The target was UPF0235 protein H2LOC_003170 from Methylocystaceae, and the site was a surface where a helix lies beside strands and loops. The binder was a nanobody, numbered here sequentially along its chain. Nothing was made or assayed: structures and binding outcomes alike were computed.

The target sequence was: MAEPQAAWIAESDGVALWLRLTPKGGRDALEGVEQLSDGRSVVKARVRAAPEDGRANAALVELVAKALDTSKSAVSVVGGHTSRVKKLFIAGDAARIVKALAARLTPENH

The starting nanobody was: QVQLVESGGGLVQAGGSLRLSCAASGSIFNILLQGWYRQAPGKQRELVAAIDQSGLLVYADSVKGRFTLSRDNAKNTVYLQMNSLKPEDTAVYYCNVLKLGTYWGQGTQVTVSS

Structure prediction before any mutation:
């Protein structure tokens, strides 16, 4: 049975989130769900910050915290520190976090 | 790629109940979120209820305790049981799927009379 290829997993005390990060990307933005060549689903992200000295990771944490309306201290990089594919953990109420993710990833034509 | 078929809307008096269903077919592997949005005239489309691939249920604050979302995984169908309906629940209700993009049903009208 094939395992689900999910961009996030809700847990009892937060949400694990996988992203593909483009540093020096010209803007700080979350750009939707994409599928990697190995079949994994991730949220595409870019930041202006350079990759050196953890700057891109710190900018990603700030971007995600702002997008999900939570504090930076609730968002941590828990995998992929030196990889373009990052695993973040967002501490808090998982239902609220998933609602915020849905709002950011479901385009509304207004 | 994903086809959504909605049913169950209609006219009901305040305090009444309705049950919506939405069957998904086509390329339904890797759904991240499946559920219902609604849009009343002159308002933005808003999330009502959804279930993610982990089974987490999320609800709009205005419907918590009154609406219940469930999913039949074998049929890839979600059901929205709407109890204690109020006139402010009047809207077109859209089934929605998020995977590598977003997919919408045609909409089903729910009208709650006082």
């Amino acid at each position: 049975m094939a395992e689900p290829q999910a961009a996030w997993i809700a847990e009892s005390d937060g949400v694990a989130l996988w992203l593909r990060l483009t540093p020096k990307g010209g803007r700080d933005a979350l750009e939707g769900v994409e599928q990697l060549s190995d079949g994994r689903s991730v949220v595409k992200a870019r930041v202006r910050a350079a990759p050196e000295d953890g700057r891109a990771n710190a900018a990603l944490v700030e971007l995600v915290a702002k997008a999900l309306d939570t504090s930076k201290s609730a968002v941590s990089v828990v995998g992929g520190h030196t990889s373009r594919v990052k695993k973040l953990f967002i501490a808090g109420d998982a239902a609220r976090i998933v609602k915020a993710l849905a709002a950011r990833l479901t385009p509304e034509n207004h | 790629q994903v086809q959504l078929v909605e049913s169950g809307g209609g006219l009901v008096q305040a305090g009444g109940s309705l049950r919506l269903s939405c069957a998904a077919s086509g390329s339904i592997f890797n759904i991240l979120l499946q559920g219902w949005y609604r849009q009343a005239p002159g308002k933005q489309r808003e999330l009502v209820a959804a279930i993610d691939q982990s089974g987490l249920l999320v609800y709009a604050d205005s419907v918590k305790g009154r609406f219940t979302l469930s999913r039949d995984n074998a049929k890839n169908t979600v059901y929205l049981q709407m109890n204690s309906l109020k006139p402010e629940d009047t809207a077109v209700y859209y089934c929605n799927v998020l995977k590598l993009g977003t997919y919408w049903g045609q909409g089903t009208q729910v009208t709650v009379s006082s």

We began with N30L/L33V/S54I. In the binder, Leu33 rested against target Ala102, while Asn30 and Ser54 only grazed the target, near Pro4 and Ala10 respectively. Against the starting design, our first incumbent, predicted binding was far worse. The variant could not be placed reliably, and no single mutation could be blamed.

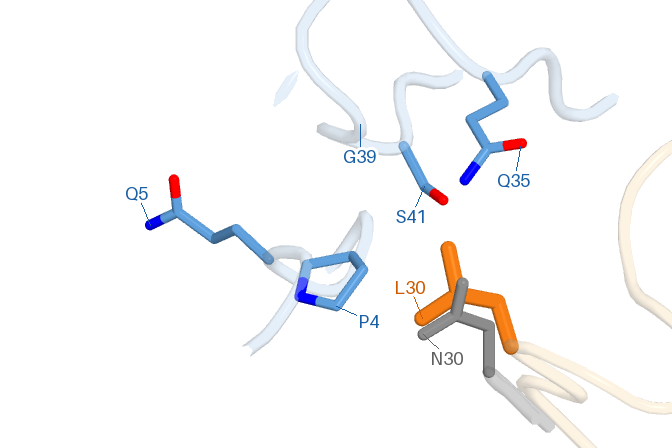
N30L near target Pro4, Gln5 and Gln35, with the old side chain gray, the new one orange and the target blue. The close-ups each come from a single predicted structure, whose polar contacts are dashed; the discussion ignores those that don't recur across predictions.

Next came L32M, in CDR1, where leucine lay against target Ala7 and Trp8. It appeared to leave modeled binding unaffected, and leucine stayed. Methionine kept both contacts and added target Ala6, so another long, nonpolar side chain seemed acceptable.

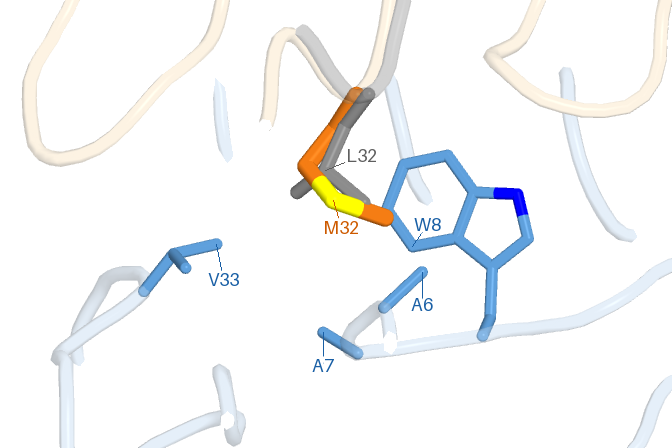
L32M beside target Ala6, Ala7 and Trp8.

L32V/V58T/L100F changed that same leucine, a CDR2 valine touching target Ala95 and Val98, and a CDR3 leucine lying along target Val33, Glu34 and Gln35. Predicted binding suffered. Phenylalanine kept the old partners, but Val32 lost target Ala7, Thr58 exchanged its partners for target Lys99, and two hydrogen bonds disappeared. Reduced nonpolar contact may have contributed.

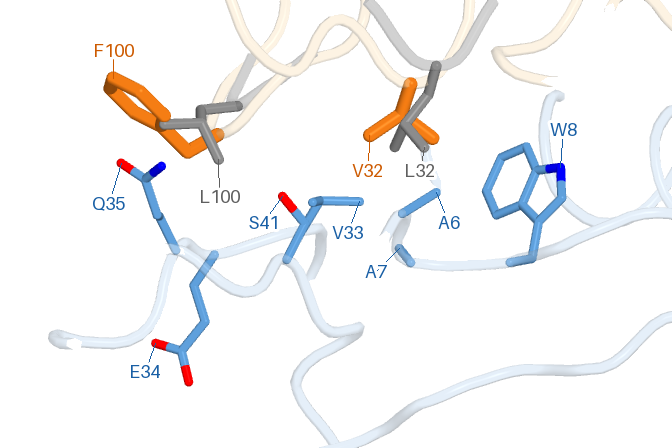
L100F and L32V with target Ala7, Trp8, Val33, Glu34 and Gln35.

Introduced alone, L32S replaced the leucine over target Ala7 and Trp8, and expected affinity was compromised. Serine reached only Trp8, and binder Gln53 moved its hydrogen bond from the backbone of target Trp8 to that of Ala6. A small polar residue probably covered this patch too poorly.

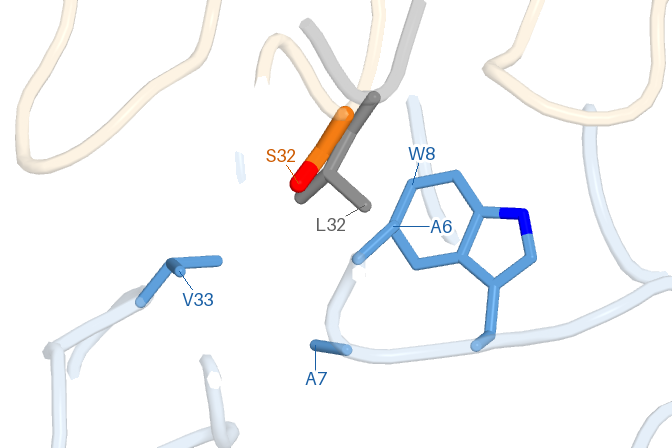
L32S near target Ala7 and Trp8.

V58L lengthened the side chain facing target Ala95 and Val98. Against the incumbent, the prediction was a tie, and valine stayed. Leucine met the same partners, suggesting some room here. The salt bridge from binder Asp61 to target Lys99 vanished without an evident net cost.

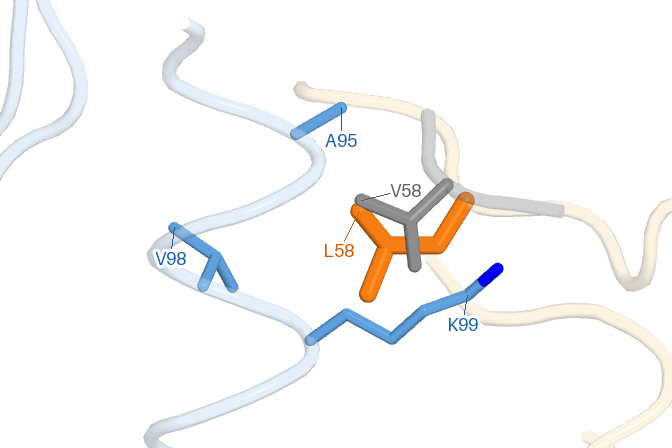
V58L facing target Ala95, Val98 and Lys99.

Then came K99R, at a binder lysine in CDR3 that only brushed target Val33. It appeared to enhance modeled binding, and the variant became the incumbent. Arginine was equally peripheral, and binder Gln53 lost its grip on target Ala6 and Trp8, so the contacts did not explain the gain.

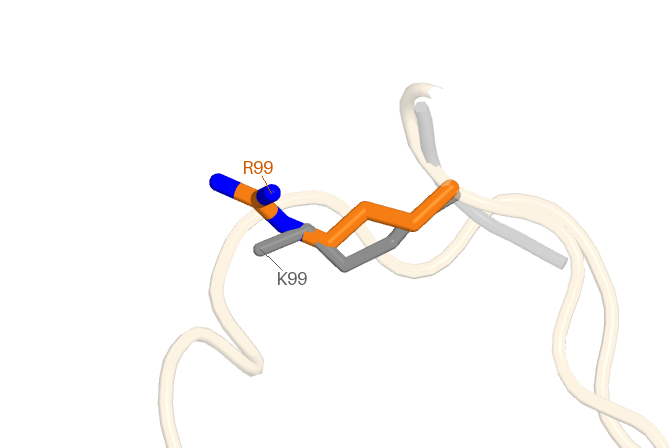
K99R, with no target residue near enough to draw.

N30K/Y59D altered an asparagine skimming target Pro4, Gln35, Gly39 and Ser41, and a tyrosine whose backbone hydrogen-bonded to target Lys99. Predicted binding suffered. Lys30 bonded to the backbone of target Gly39, and Asp59 kept its backbone bond, but binder Asp61 lost its salt bridge. That loss had been tolerated with V58L, so the cause remained unclear.

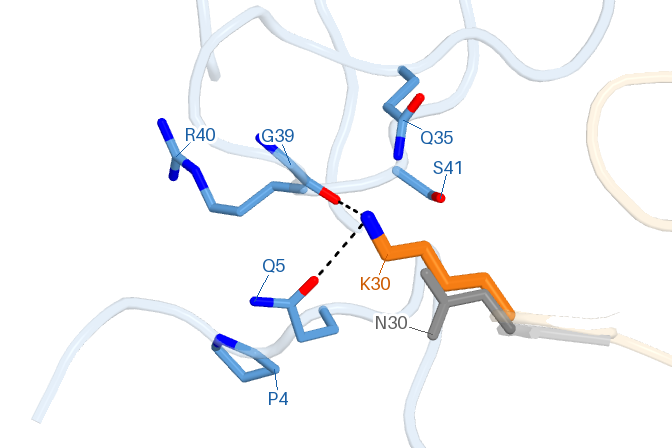
N30K near target Pro4, Gln35, Gly39 and Ser41.

Y59L/L100Q replaced the same tyrosine and the leucine beside target Glu34 and Gln35. Expected affinity was conserved, and the incumbent stood. Glutamine kept both neighbors, while Leu59 made only glancing contact with target Lys99. Apparently neither original side chain was essential.

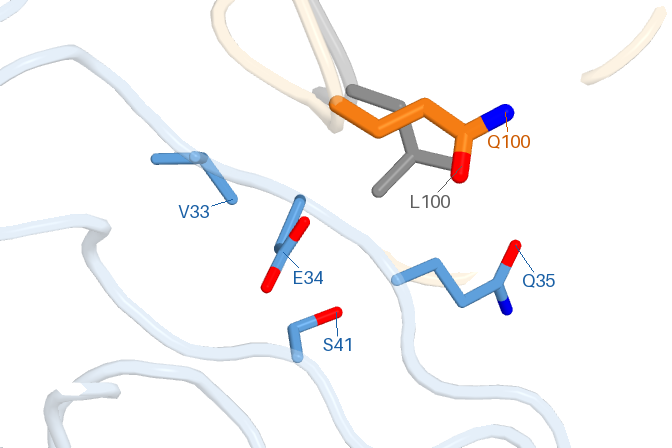
L100Q beside target Glu34 and Gln35.

L98R changed the CDR3 leucine nestled against target Trp8 and Leu105. The predicted advantage went to the incumbent by a wide margin. No dependable binding arrangement emerged, plausibly because a long, charged side chain was costly to bury among nonpolar neighbors.

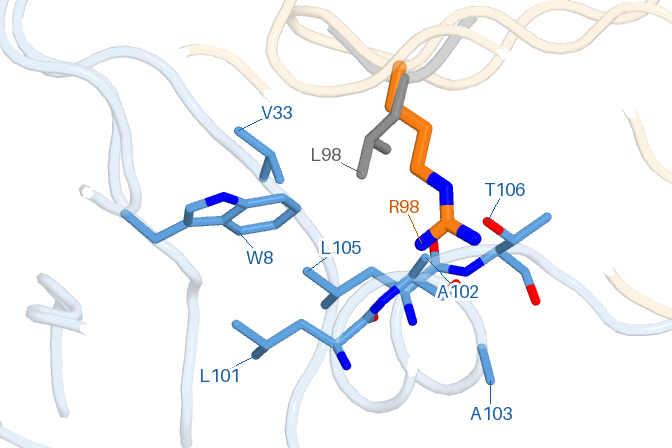
L98R laid onto the earlier design's pose, near target Trp8 and Leu105.

L32I/D52E/L56S involved the leucine at target Ala7 and Trp8, an aspartate hydrogen-bonded to Trp8, and a CDR2 leucine spanning target Ala10, Ala94, Ala95 and Val98. It appeared to impair modeled binding severely, leaving no trustworthy complex. Disturbing both the tryptophan's partners and the helix contact may have been too much at once.

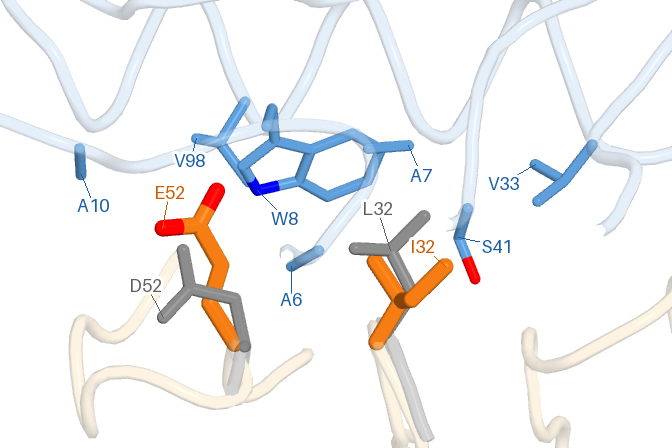
D52E and L32I laid onto the earlier design's pose, around target Ala7, Trp8 and Val98.

L33F/R99K enlarged the leucine touching target Ala102 and returned the peripheral arginine to lysine. Predicted binding suffered. The phenyl ring reached target Trp8, Val98 and Ala102, but binder Val58 lost target Val98, and the salt bridge broke. The ring may have crowded its neighbors, though losing arginine could also have mattered.

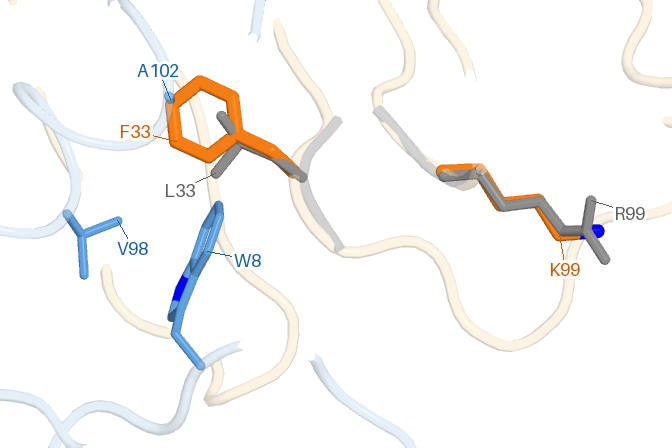
L33F and R99K, with target Trp8, Val98 and Ala102.

L33I changed only that leucine at target Ala102, and expected affinity was compromised. Isoleucine kept Ala102 and added target Trp8, while binder Tyr37 gained a hydrogen bond to the Ala102 backbone. The added contacts did not explain the decline; perhaps leucine's shape simply fitted better.

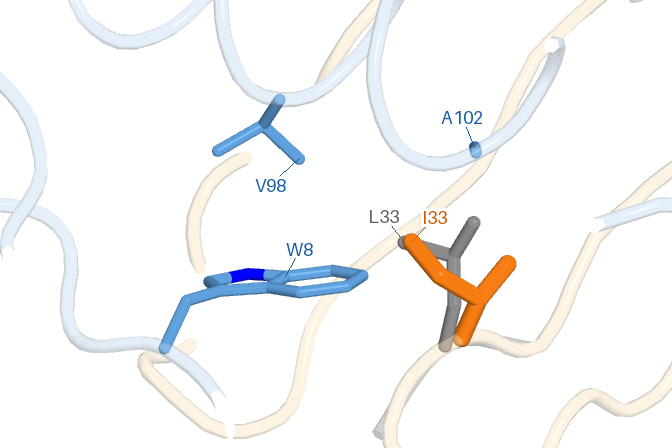
L33I among target Trp8, Val98 and Ala102.

L56P/N96F replaced the leucine spanning target Ala10 and the helix, and an asparagine just within reach of target Thr106. The prediction strongly favored the incumbent, and the variant found no convincing placement. Proline might have distorted CDR2, or phenylalanine might not have fitted.

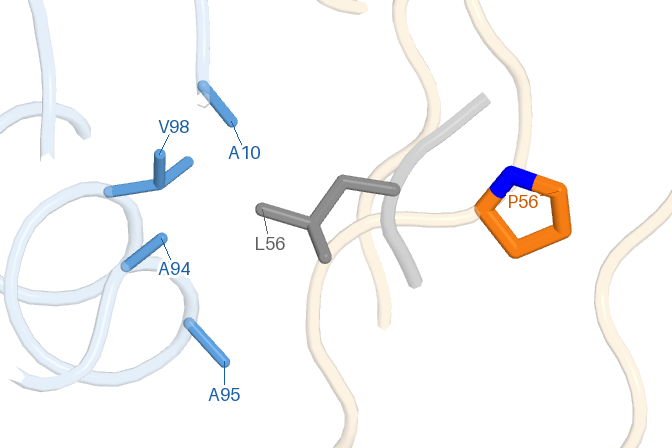
L56P near target Ala10, Ala94, Ala95 and Val98.

Q53H/L100A changed a glutamine that by then only grazed target Ala6, and the leucine at target Glu34 and Gln35. It appeared to enhance modeled binding, and both mutations were carried forward. Histidine lay against Ala6 and restored the hydrogen bond to the target's Trp8 backbone, while alanine kept leucine's partners. Binder Leu32 and Leu98 gained target Val33, and binder Leu33 gained Trp8. The pair seemingly allowed closer seating, though their shares could not be separated.

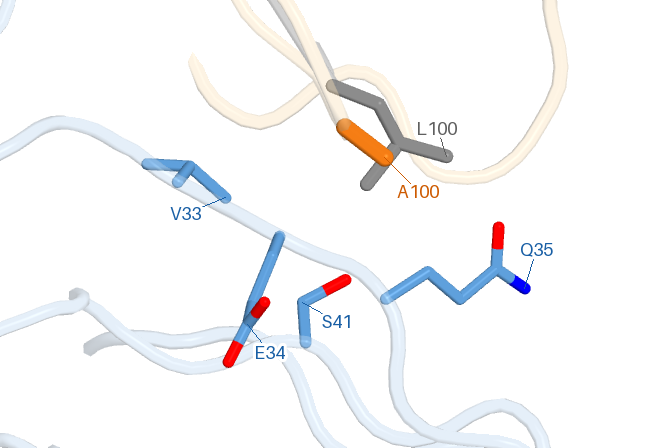
L100A beside target Val33, Glu34 and Gln35.

D52F/R99V replaced the aspartate bonded to target Trp8 and the arginine skirting target Val33 and Gln35. Predicted binding suffered greatly, and no credible complex was obtained. Phenylalanine was bulkier and could not supply aspartate's hydrogen bond, a plausible cause, although valine's part was unknown.

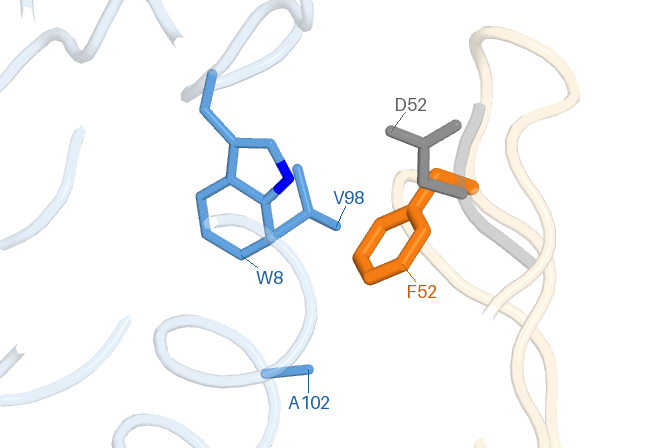
D52F near target Trp8, Val98 and Ala102.

L32I/L56W/R99K altered the leucine now covering target Ala6, Ala7, Trp8 and Val33, the leucine on target Ala95 and Val98, and the outlying arginine. Expected affinity was badly compromised. Ile32 retained only target Trp8. The new tryptophan shifted to target Ala10, Glu11, Ser12 and Ala94, bonding to the Ala10 backbone. Those contacts probably did not repay the nonpolar packing lost at both positions.

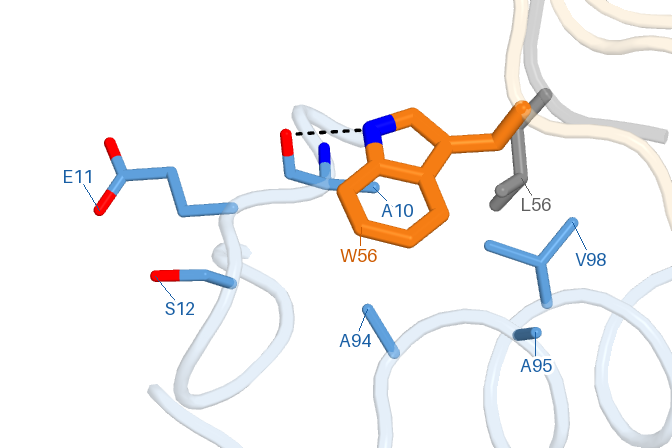
L56W among target Ala10, Glu11, Ser12 and Ala94.

V58I/Y59G/R99K changed the valine against target Ala95, Val98 and Lys99, the tyrosine whose backbone bonded to that lysine, and again the outlying arginine. The predicted advantage went to the variant, which became the incumbent. Isoleucine kept valine's partners, glycine kept the backbone bond, and the restored lysine stayed marginal. Binder Leu56 regained target Ala94, and binder Leu98 regained target Leu105, although contacts with target Ala102 and Val33 were lost. A snugger fit along the helix was possible, but no mutation could be credited alone.

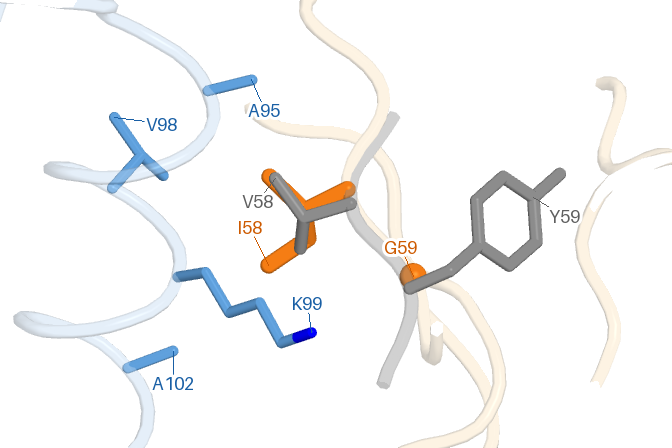
V58I and Y59G facing target Ala95, Val98 and Lys99.

That design was the best overall. It differed from the start by Q53H/V58I/Y59G/L100A, had a confidently modeled interface, and was predicted to bind far better.

The final sequence was: QVQLVESGGGLVQAGGSLRLSCAASGSIFNILLQGWYRQAPGKQRELVAAIDHSGLLIGADSVKGRFTLSRDNAKNTVYLQMNSLKPEDTAVYYCNVLKAGTYWGQGTQVTVSS

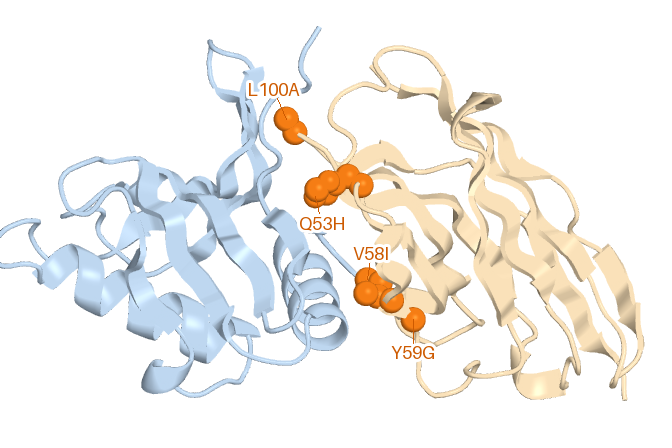
The final complex, with the target pale blue, the binder pale orange and side chains differing from the start as orange spheres.

So what did this target want? The predictions favored a binder that enclosed target Trp8, with a long nonpolar side chain at binder position 32, leucines at 33 and 98, and hydrogen bonds from Asp52 and His53. Along the target helix at Ala94, Ala95 and Val98, they favored leucine at binder position 56 and an aliphatic residue at 58. Binder position 59 reached target Lys99 through its backbone and needed no side chain, position 100 could be as small as alanine, and position 99 accepted lysine or arginine.

The clearest things to avoid, by these predictions, were serine at binder position 32, isoleucine at 33 and arginine at 98. Every variant that replaced binder Asp52 or Leu56 also fared far worse in the models, though always alongside other mutations.